NhaX is a bacterial stress response protein, and the target in this work was the following sequence, which may represent a single domain of it: MEDVKRILVVSRSTEDCKKAVHYGISLARTYGAQLSVLHSMYDPFGLRGGVLYIPYLKGLEDEYRAMVQKVKSDLALMIQKEKAEGMAIKEMTEGAEPVHEIVKIVETEKIDLLIMAAHNETRIEHIVYGRINHEIVRRLPCSVFLVKGE

Its site combined a loop rich in nonpolar side chains, an adjoining helix and a separate, partly hydrophobic segment. The binder began as a helical miniprotein of 92 residues: DERKEVLKQLIEAFLIFFEIADYNDDPKTLKRLAKELRDLVDRARDVSDDEELRKFVDAYNDFVNSDDENAKDALKELRKRYKKLVEDFLNQ

The two are predicted to dock like this:
Amino acid sequence: MEDVKRILVVSRSTEDCKKAVHYGISLARTYGAQLSVLHSMYDPFGLRGGVLYIPYLKGLEDEYRAMVQKVKSDLALMIQKEKAEGMAIKEMTEGAEPVHEIVKIVETEKIDLLIMAAHNETRIEHIVYGRINHEIVRRLPCSVFLVKGE
Amino acid sequence: DERKEVLKQLIEAFLIFFEIADYNDDPKTLKRLAKELRDLVDRARDVSDDEELRKFVDAYNDFVNSDDENAKDALKELRKRYKKLVEDFLNQ
Repeated sequence: MEDVKRILVVSRSTEDCKKAVHYGISLARTYGAQLSVLHSMYDPFGLRGGVLYIPYLKGLEDEYRAMVQKVKSDLALMIQKEKAEGMAIKEMTEGAEPVHEIVKIVETEKIDLLIMAAHNETRIEHIVYGRINHEIVRRLPCSVFLVKGE
Repeated sequence: DERKEVLKQLIEAFLIFFEIADYNDDPKTLKRLAKELRDLVDRARDVSDDEELRKFVDAYNDFVNSDDENAKDALKELRKRYKKLVEDFLNQ
């Protein structure tokens, strides 16, 4: 039996996350499932789970935030289009502890399938993103679909 | 352990830099952002004599000093050295 009823997509406001959201929309339509999108509040320049403490990287911070805002805008338009076509999409924002928040949502919302961007298989991403994906897969709170980026 | 913390900060700052570079490839913007990272690059060299760090710093200097015509090739080399630097860091 392949009855997928509740899908959660985690968006980290990167280009690869647009592909993951697209897959979530496609699978939700195919199975007639409820789609939830969790928007990450990850901020590498802030105290809210940030990994950088370098107070005078203002240019880097400004360009990063501009990129994030553009990706968020693109995602919002994608989601709004699907809602206008009748798809029920629930949007949520996670806090500072992404692994704990994701596991909690999967359990409380009874998510059947969790969709995440698999960051590029380069070792660069182990420092920032691979730990989150690794911990989610280790805990395996439900079936996990890792969407390969480019 | 101070060496590992400085190298971690360097790696994380350049991870963000390369994420921006994948999104916005304007050489003037990218060189300005890379120049902002100079103090961190200099501090990493102060705490480590690692050969891959030396190669990374050489590629960094080549990129920030490149003209716009050569910036793309210099950035490609910088990214190559960054990947090696991260690999060495993760294998420690």

Every structure and every effect on binding described here came from computation, not experiment. Initially, binder helix 1 lay across target P44, F45, L60, Y64, I124 and V128, helix 2 met the target between I54 and E63, and helix 4 reached target R123 and I124. Each round was compared with the baseline, the best design up to that point.

Round 1 replaced L with Q at position 37 in helix 2 and Y with P at position 82 in helix 4, where the old side chains touched target L57 and I124, respectively. Scoring the pair suggested poorer binding. Q37 moved to target L60, P82 made no lasting contact, and binder E36 lost a backbone hydrogen bond to target G59. Proline probably strained the helix as well as removing an aromatic contact.

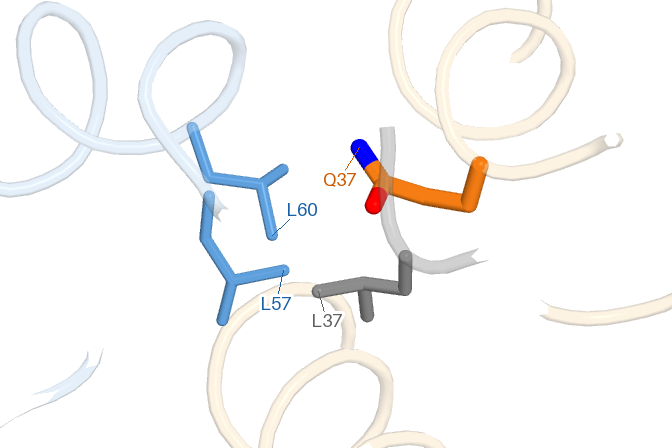
L to Q at binder position 37 near target L57 and L60, with the old side chain gray, the new one orange and target residues blue. Throughout, dashed lines are the polar contacts of just the one model drawn; the text goes by what most predictions agree on, which may be fewer bonds.

Round 2 changed E to P at position 12, I to P at 16, L to Q at 37 and E to D at 87. Binder E12 had touched target L52, I16 had met target P44, F45, L60 and Y64, and L37 had met target L57, while E87 had no stable partner. With these introduced, the computed verdict was severe impairment. P16 kept only target F45 and Y64, Q37 made glancing contact, and P12 and D87 made none that lasted. Thinner hydrophobic packing and two prolines in helix 1 were plausible causes.

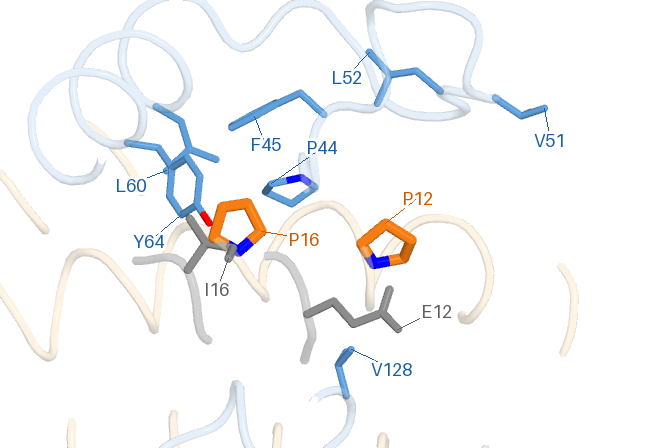
I to P at position 16 and E to P at 12, with target P44, F45, L52, L60 and Y64.

Round 3 changed E to P at position 12, L to I at 15, E to M at 19 and L to Q at 90. Binder E12 had rested on target L52, L15 on I124 and V128, and L90 on R123, while E19 had grazed target Y64, M67 and Y129. The replacements enhanced predicted affinity, and all four entered the baseline. I15 added target Y42 and I127 to its contacts, M19 met target Y42 and E125, and P12 and Q90 touched the target only lightly. Broader nonpolar coverage around target Y42 may have helped, although no single replacement could be credited.

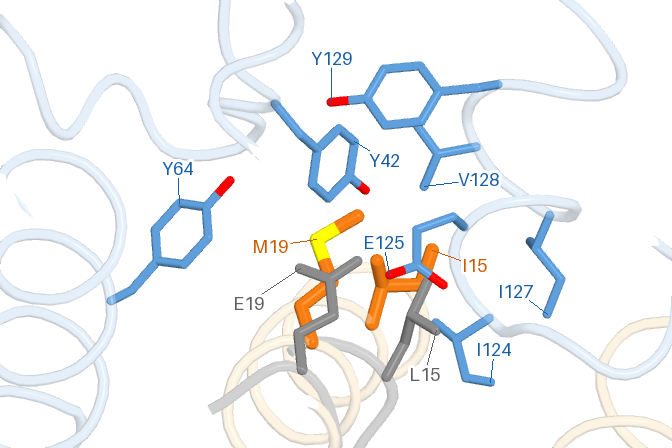
L to I at position 15 and E to M at 19, with target Y42, I124, E125, I127 and V128.

Round 4 changed N to D at position 24, in the loop after helix 1, and L to N at 37. The old residues had brushed target E63 and target L57 and L60, respectively. Scoring pointed to weaker binding. N37 packed against target L57 and K58 and hydrogen bonded to the latter's backbone, but binder E36 lost its bond to target G59. D24 had no steady partner, perhaps because the acidic target E63 repelled it.

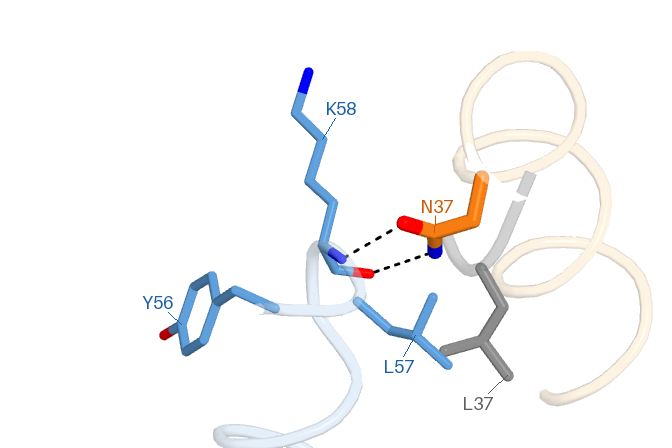
L to N at position 37 beside target Y56, L57 and K58, with the old binder laid onto the new pose.

Round 5 changed Q to L at position 9 in helix 1, which had no regular contact, and Y to H at 82, which had rested on target I124. The computed verdict was a large impairment. L9 reached target I54, but H82 scarcely met target I124. The smaller, more polar ring probably covered that isoleucine less well, in keeping with round 1.

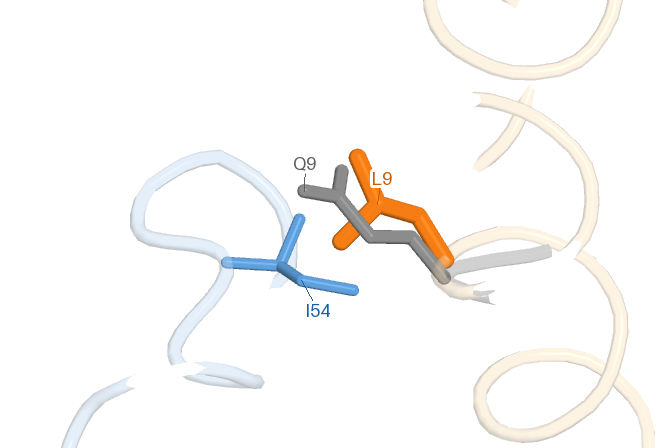
Q to L at position 9, beside target I54.

Round 6 changed I to F at position 16 and D to K at 22, both in helix 1. Binder I16 had contacted target Y42, P44, F45, L60 and Y64, and D22 had sat near the like charge of target E125. The replacements sharply reduced predicted affinity. K22 formed salt bridges with target D16 and E125 but approached the positive target R123, while F16 lost target Y42 and L60. A rigid ring may have fitted this patch less well than a branched aliphatic chain.

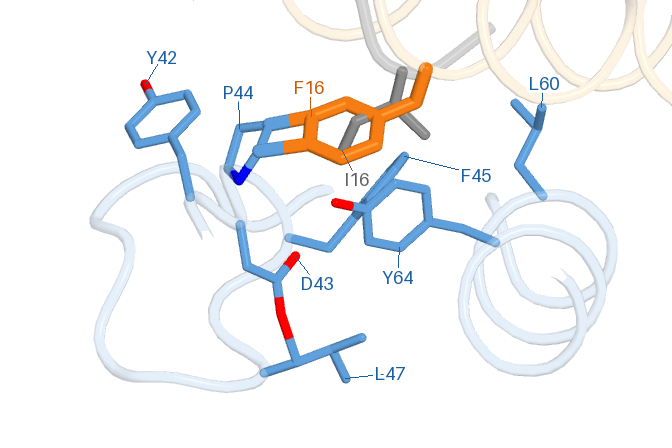
I to F at position 16, among target Y42, P44, F45, L60 and Y64.

Round 7 changed P to G at position 12, which had grazed target Y42 and P44, and D to E at 22, near target E125. Scoring indicated poorer binding. G12 had no stable contact, E22 only brushed target R123 and E125, and binder I15 lost target Y42. Glycine's flexibility may have loosened this part of helix 1.

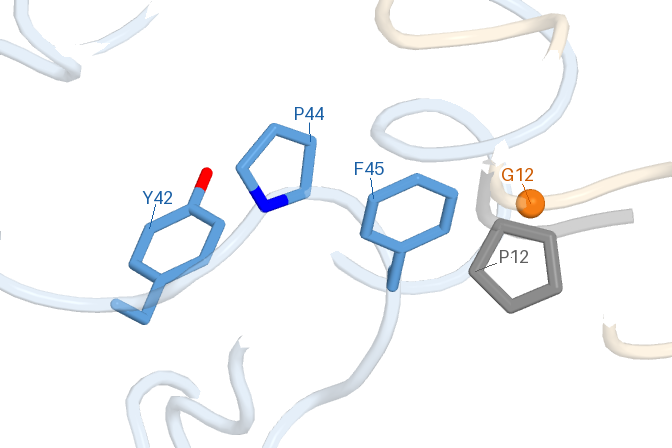
P to G at position 12, near target Y42, P44 and F45.

Round 8 changed I to V at position 15, I to F at 20, T to D at 29 and Q to K at 90. Binder I15 had met target Y42, I124, I127 and V128, and I20 had met target L60, E63 and Y64; T29 and Q90 had skimmed target E63 and R131, respectively. The predicted result was severe impairment. No reliable pose emerged, so contacts could not explain it, though the set altered two well-packed side chains and risked two like-charge pairings.

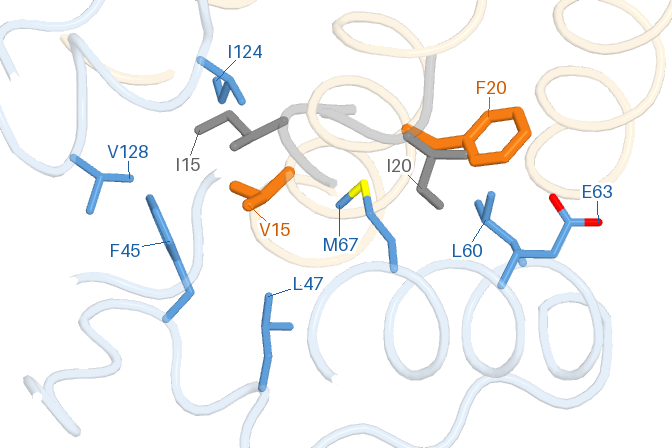
I to V at position 15 and I to F at 20, with target L60, E63, I124 and V128.

Round 9 changed P to S at position 12, lightly touching target Y42 and P44, and I to V at 20, lying against target L60, E63 and Y64. The replacements lowered predicted affinity. V20 kept the same partners, and S12 grazed target Y42 and L52. These similar contacts offered little explanation, although valine had less surface to bury.

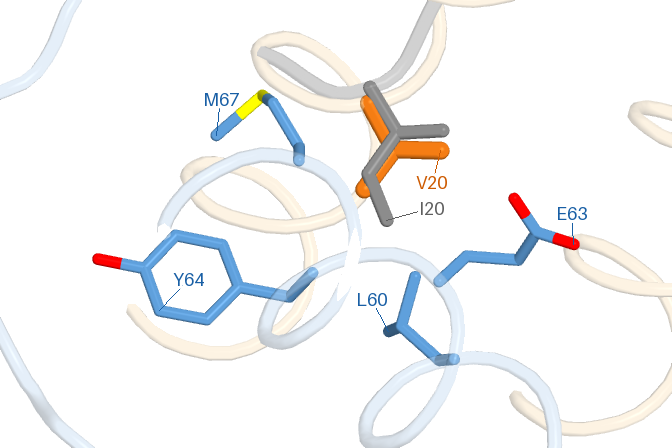
I to V at position 20, with target L60, E63, Y64 and M67.

Round 10 changed I to K at position 20 and E to I at 36. Binder I20 had met target L60, E63 and Y64, while E36 had lain against target Y56, L57 and G59 and hydrogen bonded to the backbone of target G59 and L60. Scoring suggested much poorer binding. The pose shifted, and although K20 formed a salt bridge with target E63, I36 kept only target Y56. Isoleucine's side chain cannot accept hydrogen bonds, so an anchor was probably lost.

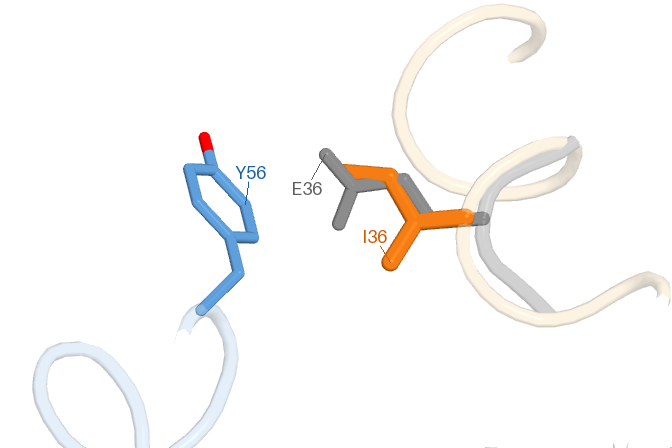
E to I at position 36 beside target Y56, with the old binder laid onto the new pose.

Round 11 changed P to W at position 12, A to L at 13, I to W at 16 and E to I at 36. Binder P12 had grazed target Y42 and P44, A13 had grazed target L57 and L60, I16 had occupied the patch around target F45, and E36 had bonded to the target backbone. The computed verdict was a large impairment. W12 reached target L47 and L13 met target L57, but W16 lost target Y42 and I36 made no hydrogen bonds. Extra bulk apparently could not make up for those losses.

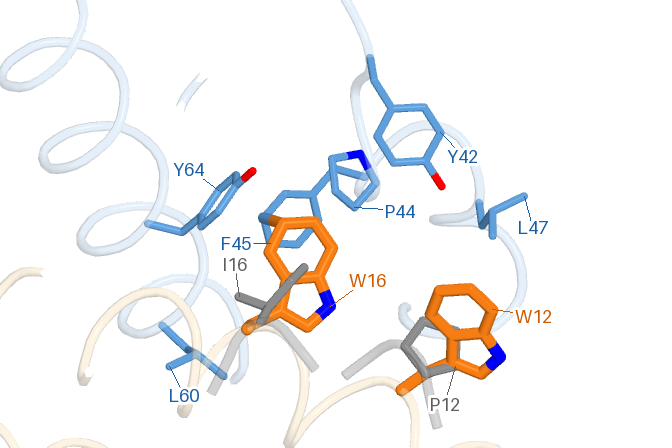
I to W at position 16 and P to W at 12, with target Y42, P44, F45, L47 and Y64.

Round 12 changed P to L at position 12, beside target Y42 and P44, and F to M at 18, which had packed against target I124. The pair reduced predicted affinity. L12 found target I127, but M18 had no lasting contact, and binder I15 and I16 both lost target Y42. Poorer coverage of target Y42 and I124 was a likely reason.

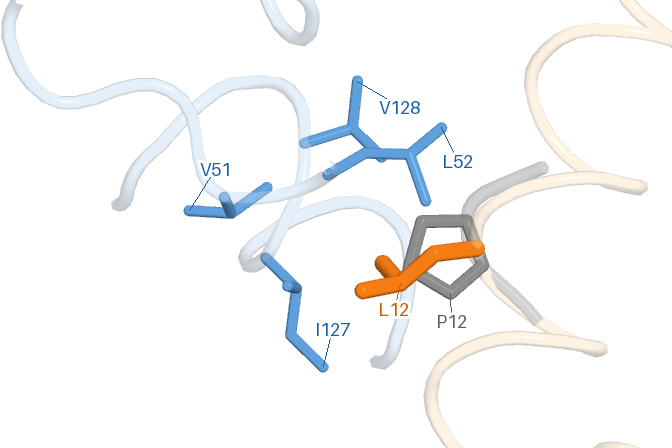
P to L at position 12 near target V51, L52, I127 and V128, with the old binder laid onto the new pose.

Round 13 changed A to N at position 13, which had brushed target L57 and L60, and F to L at 17, which had rested on target L60. Scoring suggested far weaker binding. N13 met target L52, L17 retained target L60, and binder M19 lost target E125. Such modest shifts hardly explained the drop, though an amide among leucines may have been costly to bury.

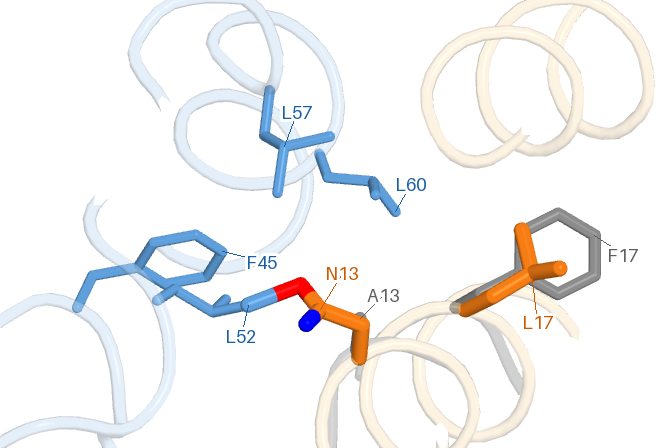
A to N at position 13 and F to L at 17, with target F45, L52, L57 and L60.

Round 14 changed P to M at position 12, at the edge of target Y42 and P44, and L to R at 40 in helix 2, which had no steady contact in this baseline. The predicted result was severe impairment. M12 met target L52, R40 skimmed target I54, P55 and L57, and binder I15 lost target Y42. That nonpolar loop probably offered little to compensate arginine's charge.

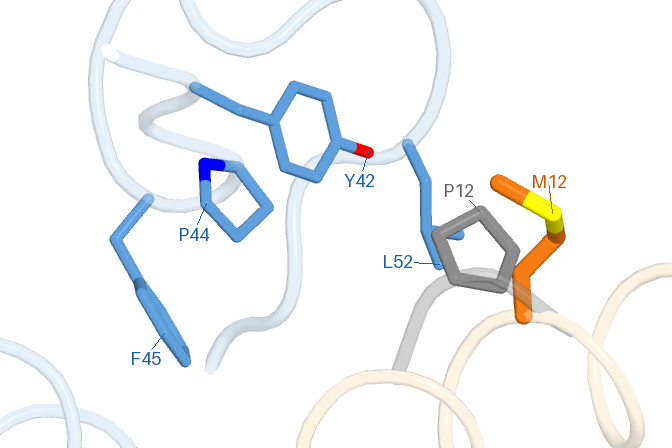
P to M at position 12, with target Y42, P44, F45 and L52.

Round 15 changed Q to M at position 9, F to K at 17, R to Y at 79 and Q to K at 90. Binder Q9 had no regular partner, F17 had packed on target L60, and R79 and Q90 had grazed target I124 and R131, respectively. The replacements greatly reduced predicted affinity. The model found no convincing pose, leaving the cause uncertain, though lysine was a poor chemical match for target L60.

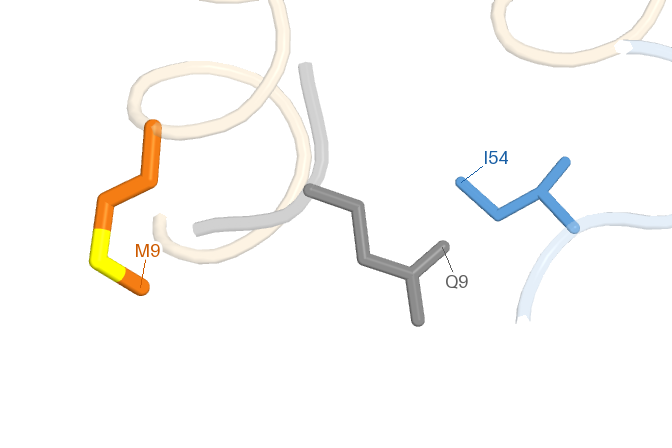
Q to M at position 9 near target I54, with the variant laid onto the earlier design's pose.

Round 16 changed N to K at position 24 and T to L at 29 in helix 2, both of which had only brushed target E63. Scoring suggested better binding, and both joined the baseline. K24 formed a salt bridge with target E63 while L29 packed against it, although binder M19 lost target E125 and I20 lost target L60. Complementing both the charge and the aliphatic stem of that glutamate probably helped, but the two contributions were not separated.

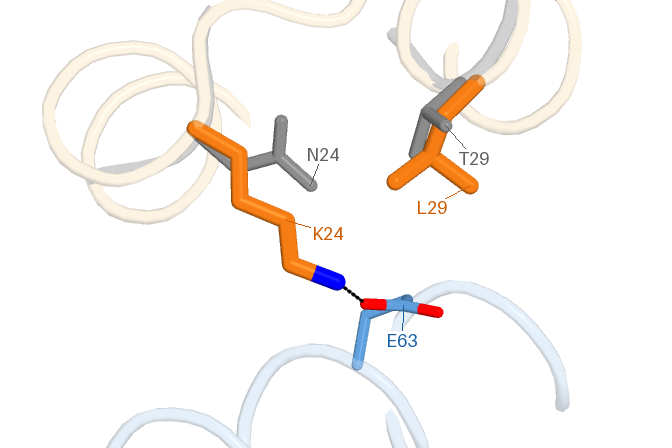
N to K at position 24 and T to L at 29, around target E63.

Round 17 changed D to E at position 22, close to target E125, and D to G at loop position 25, which had no stable contact. The computed verdict was essentially no change, and the baseline stood. E22 gained a salt bridge with target R123, plus packing and a backbone hydrogen bond with target I124, while G25 stayed unengaged. Continued repulsion from target E125 or a looser loop may have offset the gains.

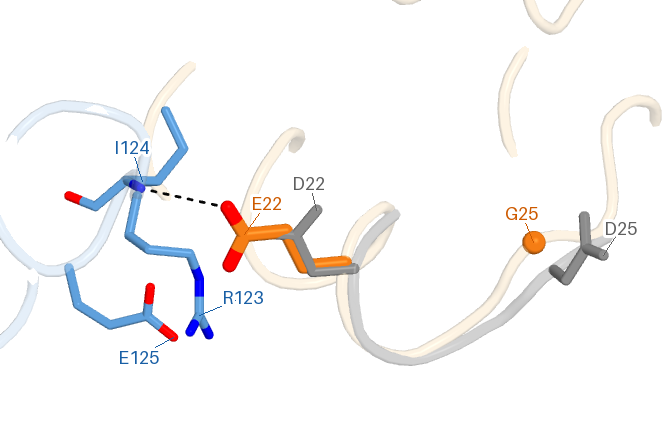
D to E at position 22 and D to G at 25, with target R123, I124 and E125.

Round 18 changed Q to L at position 9, I to F at 16, L to M at 33 and E to Q at 36. Binder Q9 had by then met target I54, I16 had occupied the patch around target F45, L33 had lain on target G59, L60 and E63, and E36 had bonded to the target backbone. The replacements sharply lowered predicted affinity. Without a dependable pose no contact could be blamed, though positions 16 and 36 had both featured in earlier losses.

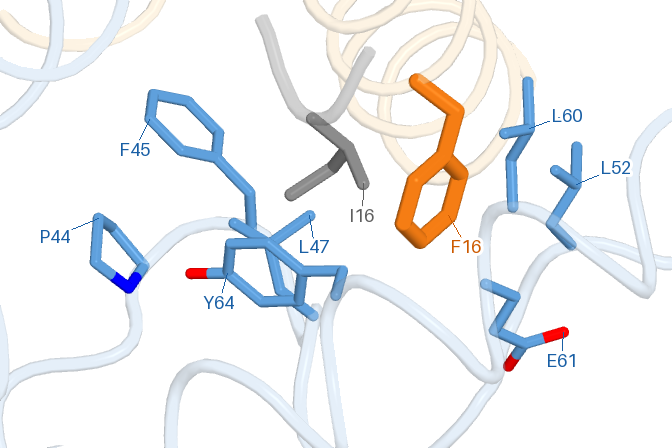
I to F at position 16, with target P44, F45, L47, L60 and Y64.

The best design overall came from round 16 and carried P12, I15, M19, K24, L29 and Q90. It had a confidently modelled interface and far better predicted binding than the start, with this sequence: DERKEVLKQLIPAFIIFFMIADYKDDPKLLKRLAKELRDLVDRARDVSDDEELRKFVDAYNDFVNSDDENAKDALKELRKRYKKLVEDFQNQ

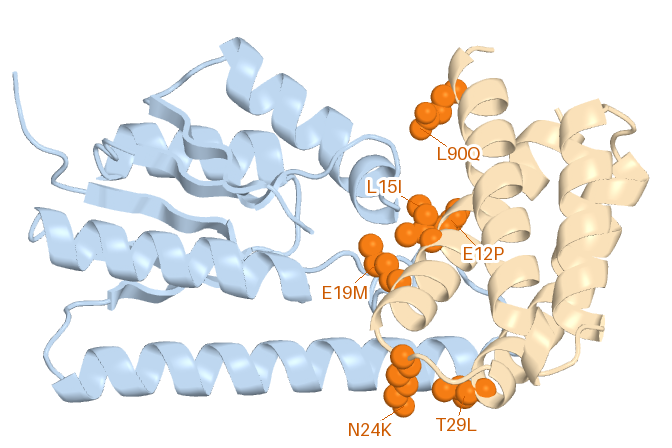
The final complex, with the target pale blue, the binder pale orange and side chains that differ from the start as orange spheres.

Because replacements always came in groups, the preferences at individual positions remained inferences. The predictions favored a hydrophobic helix 1, with isoleucine at 15 against target Y42, I124, I127 and V128, at 16 against target Y42, P44, F45, L60 and Y64, and at 20 against target E63 and Y64. Aromatic binder residues supported it, with F17 on target L60 and both F18 and Y82 on target I124. Binder E36 supplied an acceptor for the backbone of target G59 and L60, with L33 packed alongside, and target E63 suited a positive charge at 24 together with leucine at 29.

The predictions disfavored designs with proline or large rings at 16, without glutamate at 36, or with polar or charged side chains at 13, 17, 37 or 40 beside the target's nonpolar residues. Every design that gave up P12 also scored lower, whether the new residue was small or large. New salt bridges were favored only where the hydrophobic core and the backbone hydrogen bonds were largely preserved.